The surface we are looking at belongs to an acylphosphatase-like domain-containing protein from Ignisphaera aggregans. A nanobody covers one face of a helix, the loop that follows it and the neighbouring strands, a patch that mixes charged, polar and hydrophobic side chains.

Here is the target: MMCLKIYIKGVVKGVGYLAYIYIQAERLSIKGYARYFSDDIVEVVAIGSEDTVSRFVDRLRFHDTMAIVNNIEINKCSDIALTNVESFEIYFS

And here is the starting nanobody: EVQLVESGGGVVQPGGSLRLSCVASRIDVSKNVMAWYRQTPGNQRDWLATIFNDGTINYADSVKGRFTVSRDNAKNTVYLQMNSLRPEDTALYYCRDFNRGYWGQGTLVTVSS

In silico complex, binder last:
Amino acid sequence: MMCLKIYIKGVVKGVGYLAYIYIQAERLSIKGYARYFSDDIVEVVAIGSEDTVSRFVDRLRFHDTMAIVNNIEINKCSDIALTNVESFEIYFS
Amino acid sequence: EVQLVESGGGVVQPGGSLRLSCVASRIDVSKNVMAWYRQTPGNQRDWLATIFNDGTINYADSVKGRFTVSRDNAKNTVYLQMNSLRPEDTALYYCRDFNRGYWGQGTLVTVSS
Repeated sequence: MMCLKIYIKGVVKGVGYLAYIYIQAERLSIKGYARYFSDDIVEVVAIGSEDTVSRFVDRLRFHDTMAIVNNIEINKCSDIALTNVESFEIYFS
Repeated sequence: EVQLVESGGGVVQPGGSLRLSCVASRIDVSKNVMAWYRQTPGNQRDWLATIFNDGTINYADSVKGRFTVSRDNAKNTVYLQMNSLRPEDTALYYCRDFNRGYWGQGTLVTVSS
């Protein structure tokens, strides 16, 4: 199991990108969350197998929404206890 | 443009060792999530190990205890030390930069008696 914290910078608000991320996470059984970190940054926590998380990151990068992804920063999840996360959640605010 | 160049592959007997190198350009391996994969003909690439930007390393169960990842930040290089090699380790070995999604060209490892 792998946990990544991902920051996606670009034109990402009001363009259907969070909903797209949710759909991809459900299709790949990714757990975690997505939310707006700021007007131009989406924060994503992705928890899953190395293979499915790798595929999920590719879908964040190569999406079919109106979003413009300028930069993706990826780090290991911090020491937050994420082991009990059972779903993928979206936070619009 | 980002380039990842793998090297160090070759032919080795079972039980032998090899060290693979992945030299990166135009990214900083110490700041990126880097990984090793391998691929056999007709199959998808199999994940082997990930080295995170904080230096933490995860291994696939199939190689844990036999393979070791390290990096040399001064040379902008990630290594895969492979010990106790088996015929089933025969594959094309790739490194990947997760942050930019780039793959190297691969280096071939053949383990045969």

Residues are numbered sequentially along each chain, without an antibody numbering scheme. Every structure and every effect on binding you will hear about comes from computation, not from experiment.

At the outset, the binder's CDR2 lies against the target's strands, at Met2, Leu4, Asn75 and Lys76. CDR3 reaches the target's helix at Ser54, Asp58 and Arg61, while Val33 in CDR1 rests on target Ile74, and framework residues Tyr37 and Trp47 also meet the helix. Each step makes replacements in the best binder so far, which we call the baseline.

We begin in CDR2 with alanine in place of Asn58, and the modelled interaction gets weaker. The asparagine only grazes target Met1 and Glu50, yet the variant has no reliable pose. Such light contacts do not explain the loss, and we keep the starting design.

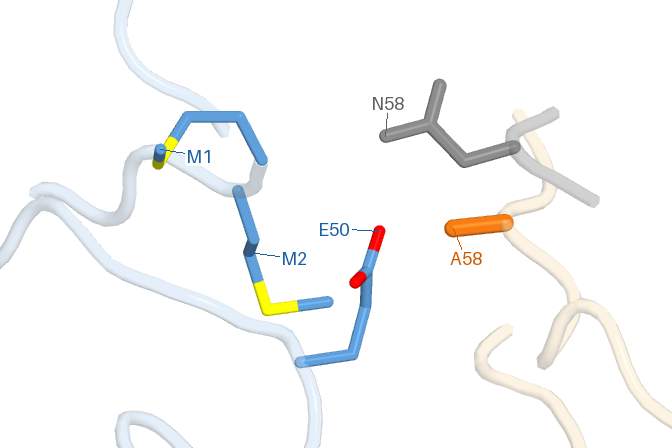
Alanine in place of binder Asn58 near target Met1, Met2 and Glu50, with the old side chain gray, the new one orange and target residues blue. The close-ups each come from a single predicted structure, whose polar contacts are dashed; the discussion ignores those that don't recur across predictions.

Next come glycine in place of Phe52 and histidine in place of Phe98. Computed binding goes down. Phe52 lies against target Met2, Leu4 and Lys76, while Phe98, in CDR3, touches target Ser54. The variant cannot be placed with confidence. Both replacements remove hydrophobic surface, but we cannot divide the blame.

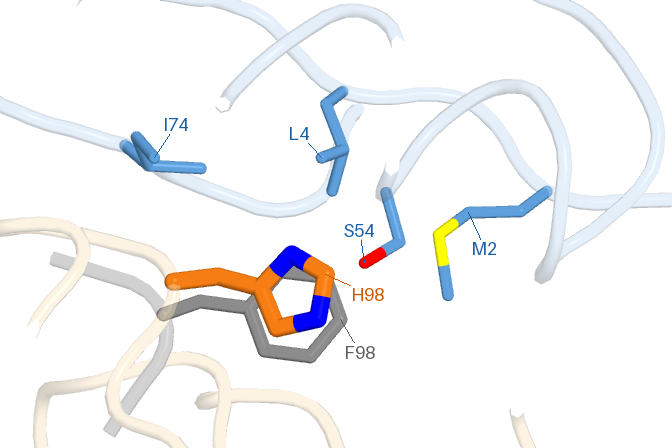
Histidine in place of binder Phe98, with target Met2, Leu4, Ser54 and Ile74.

Now take methionine in place of Phe52, on its own. This variant is predicted to bind worse, and its position on the target is uncertain. Methionine is hydrophobic but flexible, so the patch formed by target Met2, Leu4 and Lys76 may prefer a flat, rigid ring.

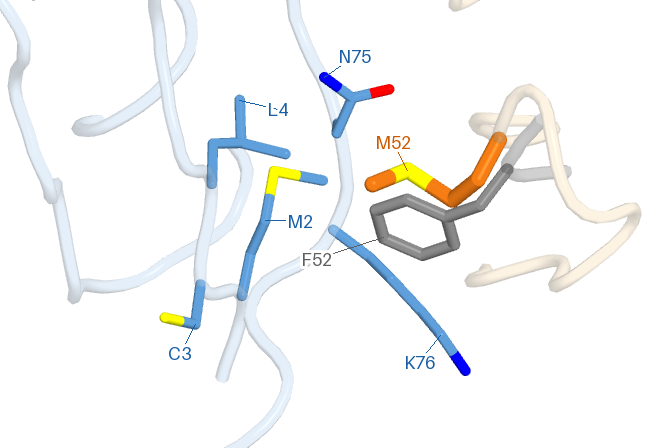
Methionine in place of binder Phe52, with target Met2, Leu4 and Lys76.

With tyrosine in place of Phe52, computed binding goes up. The ring meets the same target residues, Met2, Leu4 and Lys76. Tyrosine keeps the aromatic shape and adds a hydroxyl that may suit these partly polar surroundings, though no new contact from that group accounts for the gain. Tyr52 joins the baseline.

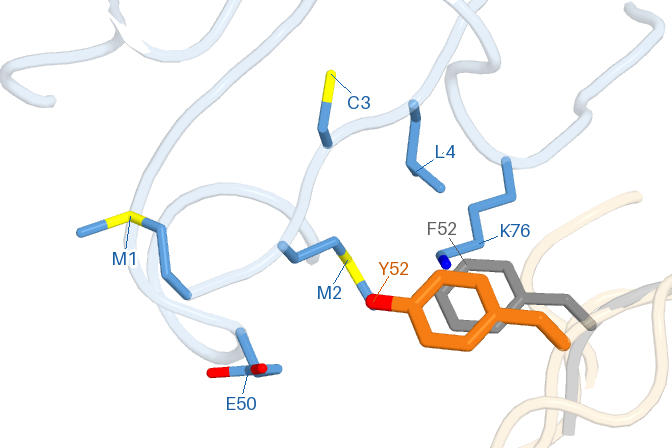
Tyrosine in place of binder Phe52, with target Met2, Leu4, Glu50 and Lys76.

Our next step puts leucine in place of both Asp54 and Asn99. The predicted effect is strongly negative, and no dependable pose emerges. Binder Asp54 hardly reaches target Lys76, but Asn99 hydrogen-bonds to the backbone of target Ile74 and, through its own backbone, to Arg61. Leucine's side chain cannot hydrogen-bond, a plausible cost, although either replacement could be responsible.

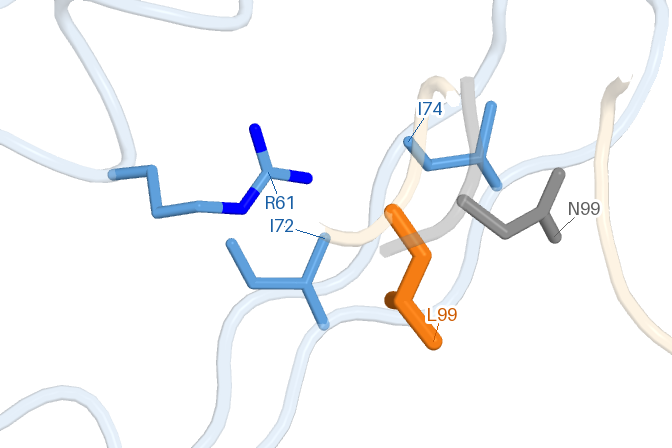
Leucine in place of binder Asn99, with target Arg61, Ile72 and Ile74.

Asparagine in place of Thr50 is predicted to weaken binding. Both side chains rest on target Met2, but two hydrogen bonds disappear elsewhere, from binder Asn53 to the backbone of target Lys76 and from binder Asn99 to that of Ile74. Perhaps the longer, more polar side chain shifts how the loops sit on the strand.

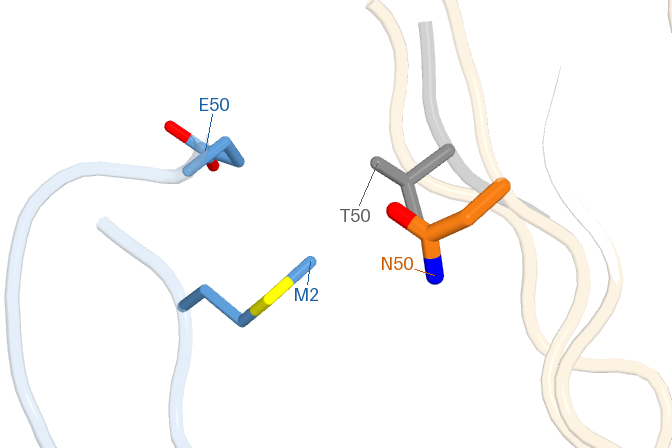
Asparagine in place of binder Thr50, with target Met2 and Glu50.

What about histidine in place of Asn53, together with valine in place of Arg96? The modelled interaction gets much weaker. Asn53 hydrogen-bonds to the target backbone at Ile74 and Lys76, while Arg96 bonds to target Ser54 and forms a salt bridge with target Asp58. The variant has no trustworthy pose, probably because polar anchors on both strand and helix are disturbed at once.

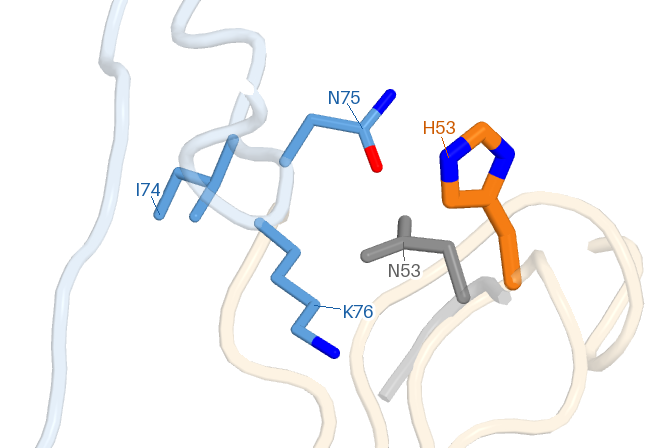
Histidine in place of binder Asn53, with target Ile74, Asn75 and Lys76.

We turn to tryptophan in place of Phe98, and computed binding drops sharply. In this baseline the phenylalanine nestles against target Met2, Leu4 and Ser54, between strand and helix. With tryptophan the placement is uncertain, and I would infer that the double ring is too large for that space.

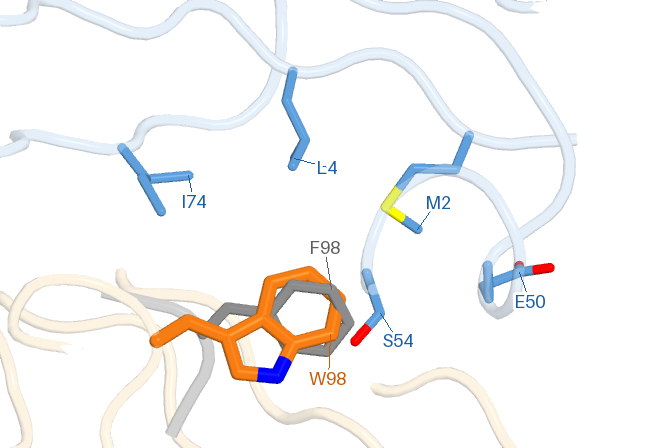
Tryptophan in place of binder Phe98, with target Met2, Leu4, Ser54 and Ile74.

Serine in place of Asp54, with valine in place of Phe98, is predicted to bind far worse. Again there is no secure pose. Valine may be too short to span target Met2, Leu4 and Ser54, whereas binder Asp54 has little contact to lose. Still, this pair does not isolate the valine.

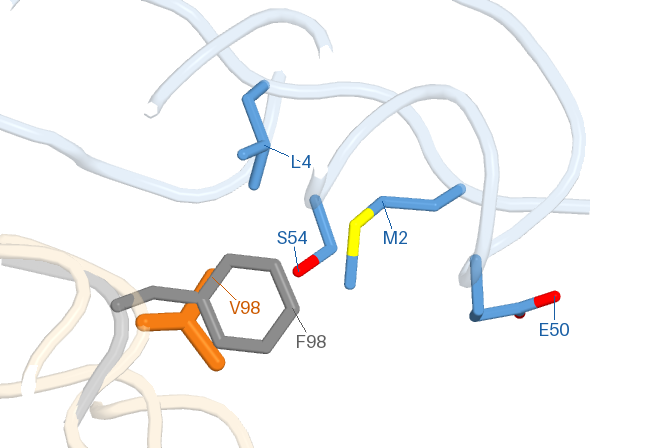
Valine in place of binder Phe98, laid onto the earlier design's pose, with target Met2, Leu4, Glu50 and Ser54.

Within CDR3, consider aspartate in place of Asn99 and glutamine in place of Arg100. The predicted effect is negative. Asp99 retains the asparagine's contacts with target Arg61 and Ile74, and Gln100 adds a backbone hydrogen bond to Arg61, which the arginine only brushes. The contacts, then, do not explain this result.

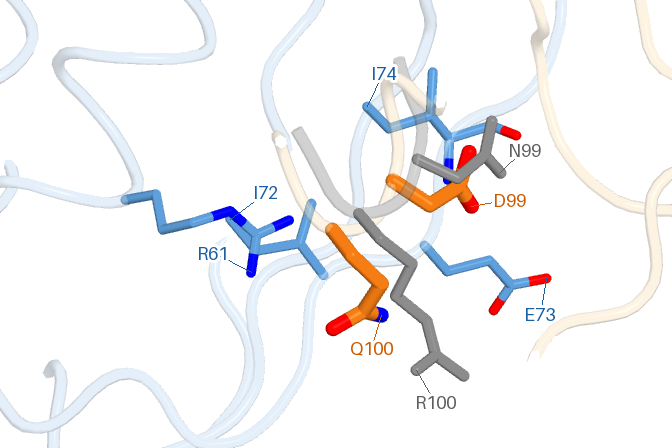
Aspartate in place of binder Asn99 and glutamine in place of Arg100, with target Arg61, Ile72 and Ile74.

Then we have lysine in place of Arg96 and serine in place of Gly101, and the modelled interaction gets much stronger. Lysine preserves the salt bridge to target Asp58 and the hydrogen bond to Ser54, and also bonds to the backbone of Ser54. Where glycine scarcely touches target Arg61, serine hydrogen-bonds to target Asp58 and sits against it and Phe62.

Elsewhere, binder Val33 gains contact with target Ile74, binder Arg100 approaches the like-charged target Arg61, and the bonds from binder Asn53 and Asn99 to the backbone of target Lys76 and Ile74 are lost. A better grip on the helix seems to outweigh those costs. Neither replacement can claim the credit alone, and both enter the baseline.

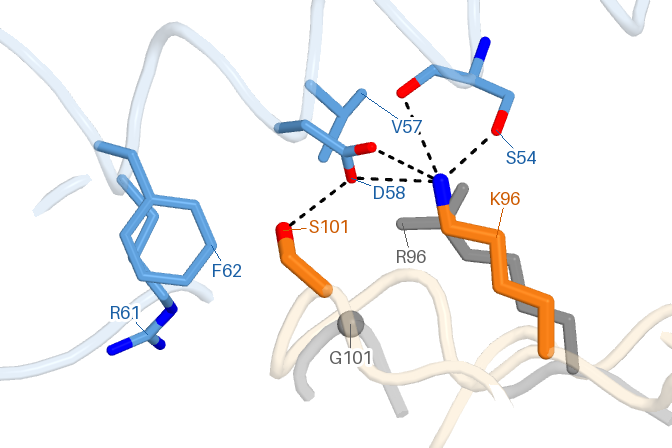
Lysine in place of binder Arg96 and serine in place of Gly101, with target Ser54, Asp58, Arg61 and Phe62.

Back in CDR2, aspartate in place of Asn58 is predicted to strengthen binding. The asparagine now lies just within reach of target Lys76, and aspartate turns that glancing contact into a salt bridge. The shape is nearly unchanged, so the negative charge is the likely reason. We carry forward the binder's Asp58, which is distinct from the target's Asp58.

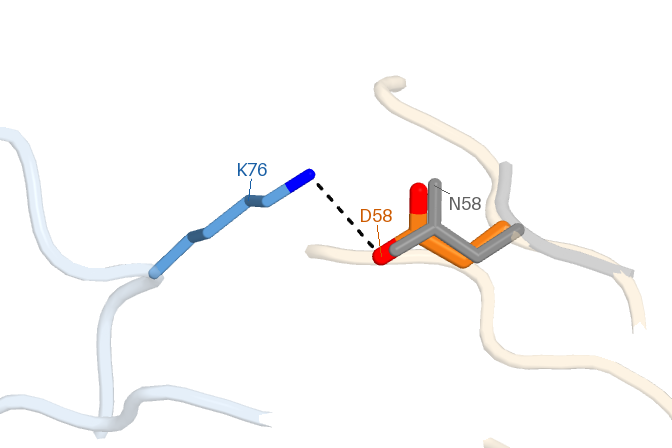
Aspartate in place of binder Asn58, with target Lys76.

With lysine in place of Asn53 and threonine in place of Ser101, computed binding goes far down, and the pose becomes unreliable. Asn53 bonds to target Asn75 and the backbone of Ile74, a geometry that a long lysine may not reproduce. Threonine keeps a hydroxyl, but its methyl might crowd target Asp58 and Phe62. Either could matter.

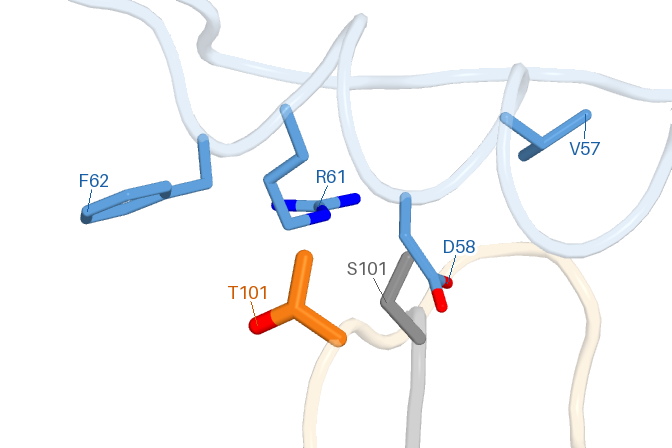
Threonine in place of binder Ser101, with target Val57, Asp58, Arg61 and Phe62.

The following step combines histidine in place of Thr50 with isoleucine in place of Tyr52. This design is predicted to bind much worse, and it finds no convincing placement. Histidine adds bulk where threonine touches target Met2, and isoleucine removes the ring from target Leu4 and Lys76. Both could spoil the fit.

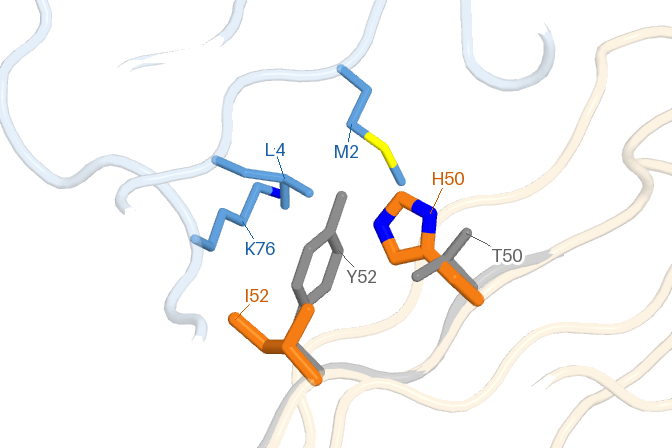
Histidine in place of binder Thr50 and isoleucine in place of Tyr52, laid onto the earlier design's pose, with target Met2, Leu4 and Lys76.

For arginine in place of Tyr52, the predicted effect is large and negative. There is no firm pose to inspect, but arginine would trade the ring's contact with target Leu4 and Lys76 for a positive charge near that lysine. As with methionine, the missing aromatic ring is a likely cost.

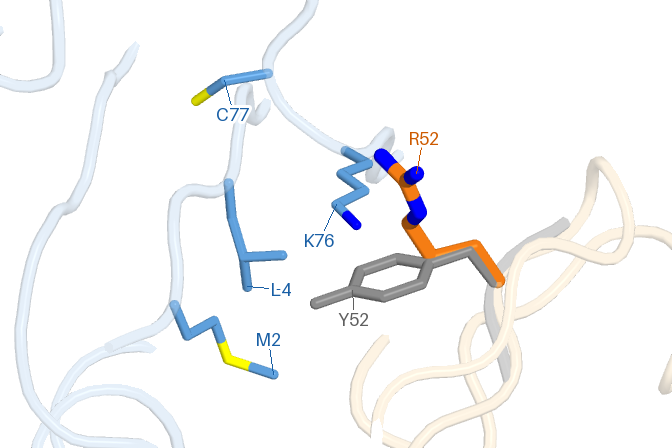
Arginine in place of binder Tyr52, laid onto the earlier design's pose, with target Met2, Leu4 and Lys76.

Put tryptophan in place of the binder's Asp58, and the modelled interaction becomes far weaker. The salt bridge to target Lys76 goes, and the tryptophan makes no lasting contact with the target. Alongside alanine and asparagine, this suggests that the position rewards a well-placed charge more than hydrophobic surface.

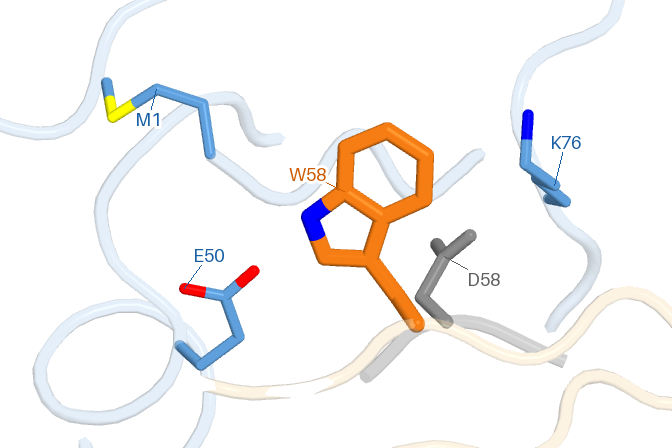
Tryptophan in place of binder Asp58, with target Met1, Glu50 and Lys76.

Isoleucine in place of Tyr52, this time with leucine in place of Ser101, is predicted to weaken binding greatly. The pose is again uncertain. We give up both the ring against target Leu4 and Lys76 and the hydroxyl that bonds to target Asp58, so the two effects cannot be separated.

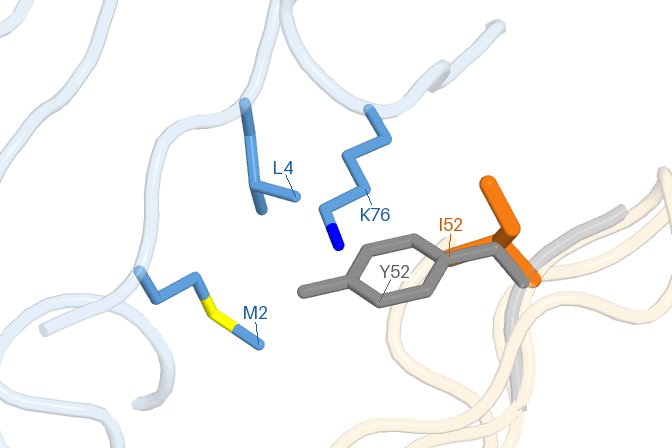
Isoleucine in place of binder Tyr52, laid onto the earlier design's pose, with target Met2, Leu4 and Lys76.

With valine in place of Ser101 alone, computed binding falls steeply. Valine still touches target Asp58 and Phe62 and even reaches Arg61, but it cannot hydrogen-bond to that aspartate. Binder Lys96 also loses both hydrogen bonds to target Ser54. Extra packing apparently cannot repay the damage to this polar network.

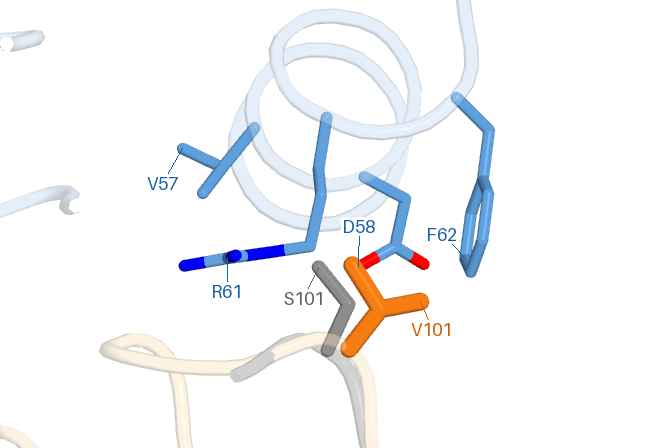
Valine in place of binder Ser101, with target Val57, Asp58, Arg61 and Phe62.

The best design overall therefore carries Tyr52, Asp58, Lys96 and Ser101. It is predicted to bind far better than the start, with a confidently modelled interface.

Its sequence is: EVQLVESGGGVVQPGGSLRLSCVASRIDVSKNVMAWYRQTPGNQRDWLATIYNDGTIDYADSVKGRFTVSRDNAKNTVYLQMNSLRPEDTALYYCKDFNRSYWGQGTLVTVSS

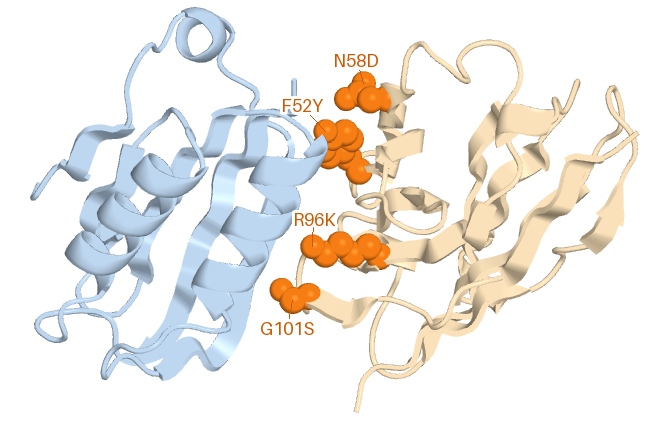
The whole final complex, with the target pale blue, the binder pale orange and the side chains that differ from the start as orange spheres.

So what does this target want from a binder? On the strands, the predictions favor an aromatic ring at binder position 52, tyrosine over phenylalanine, against target Leu4 and Lys76, and an aspartate at 58 to pair with that lysine. They favor keeping threonine at 50 against target Met2, and phenylalanine at 98 between strand and helix. Binder Asn53 and Asn99 supply hydrogen bonds along the target strand, though they are only ever replaced alongside another residue.

On the helix, the predictions favor lysine at binder position 96 together with serine at 101, both engaging target Asp58, with the lysine also holding Ser54. They argue against non-aromatic side chains at 52, tryptophan at 58 or 98, and larger or more hydrophobic substitutes for Ser101. The modelled interface does best with rings that fit its hydrophobic patch and with charges and hydroxyls that each have a partner within reach.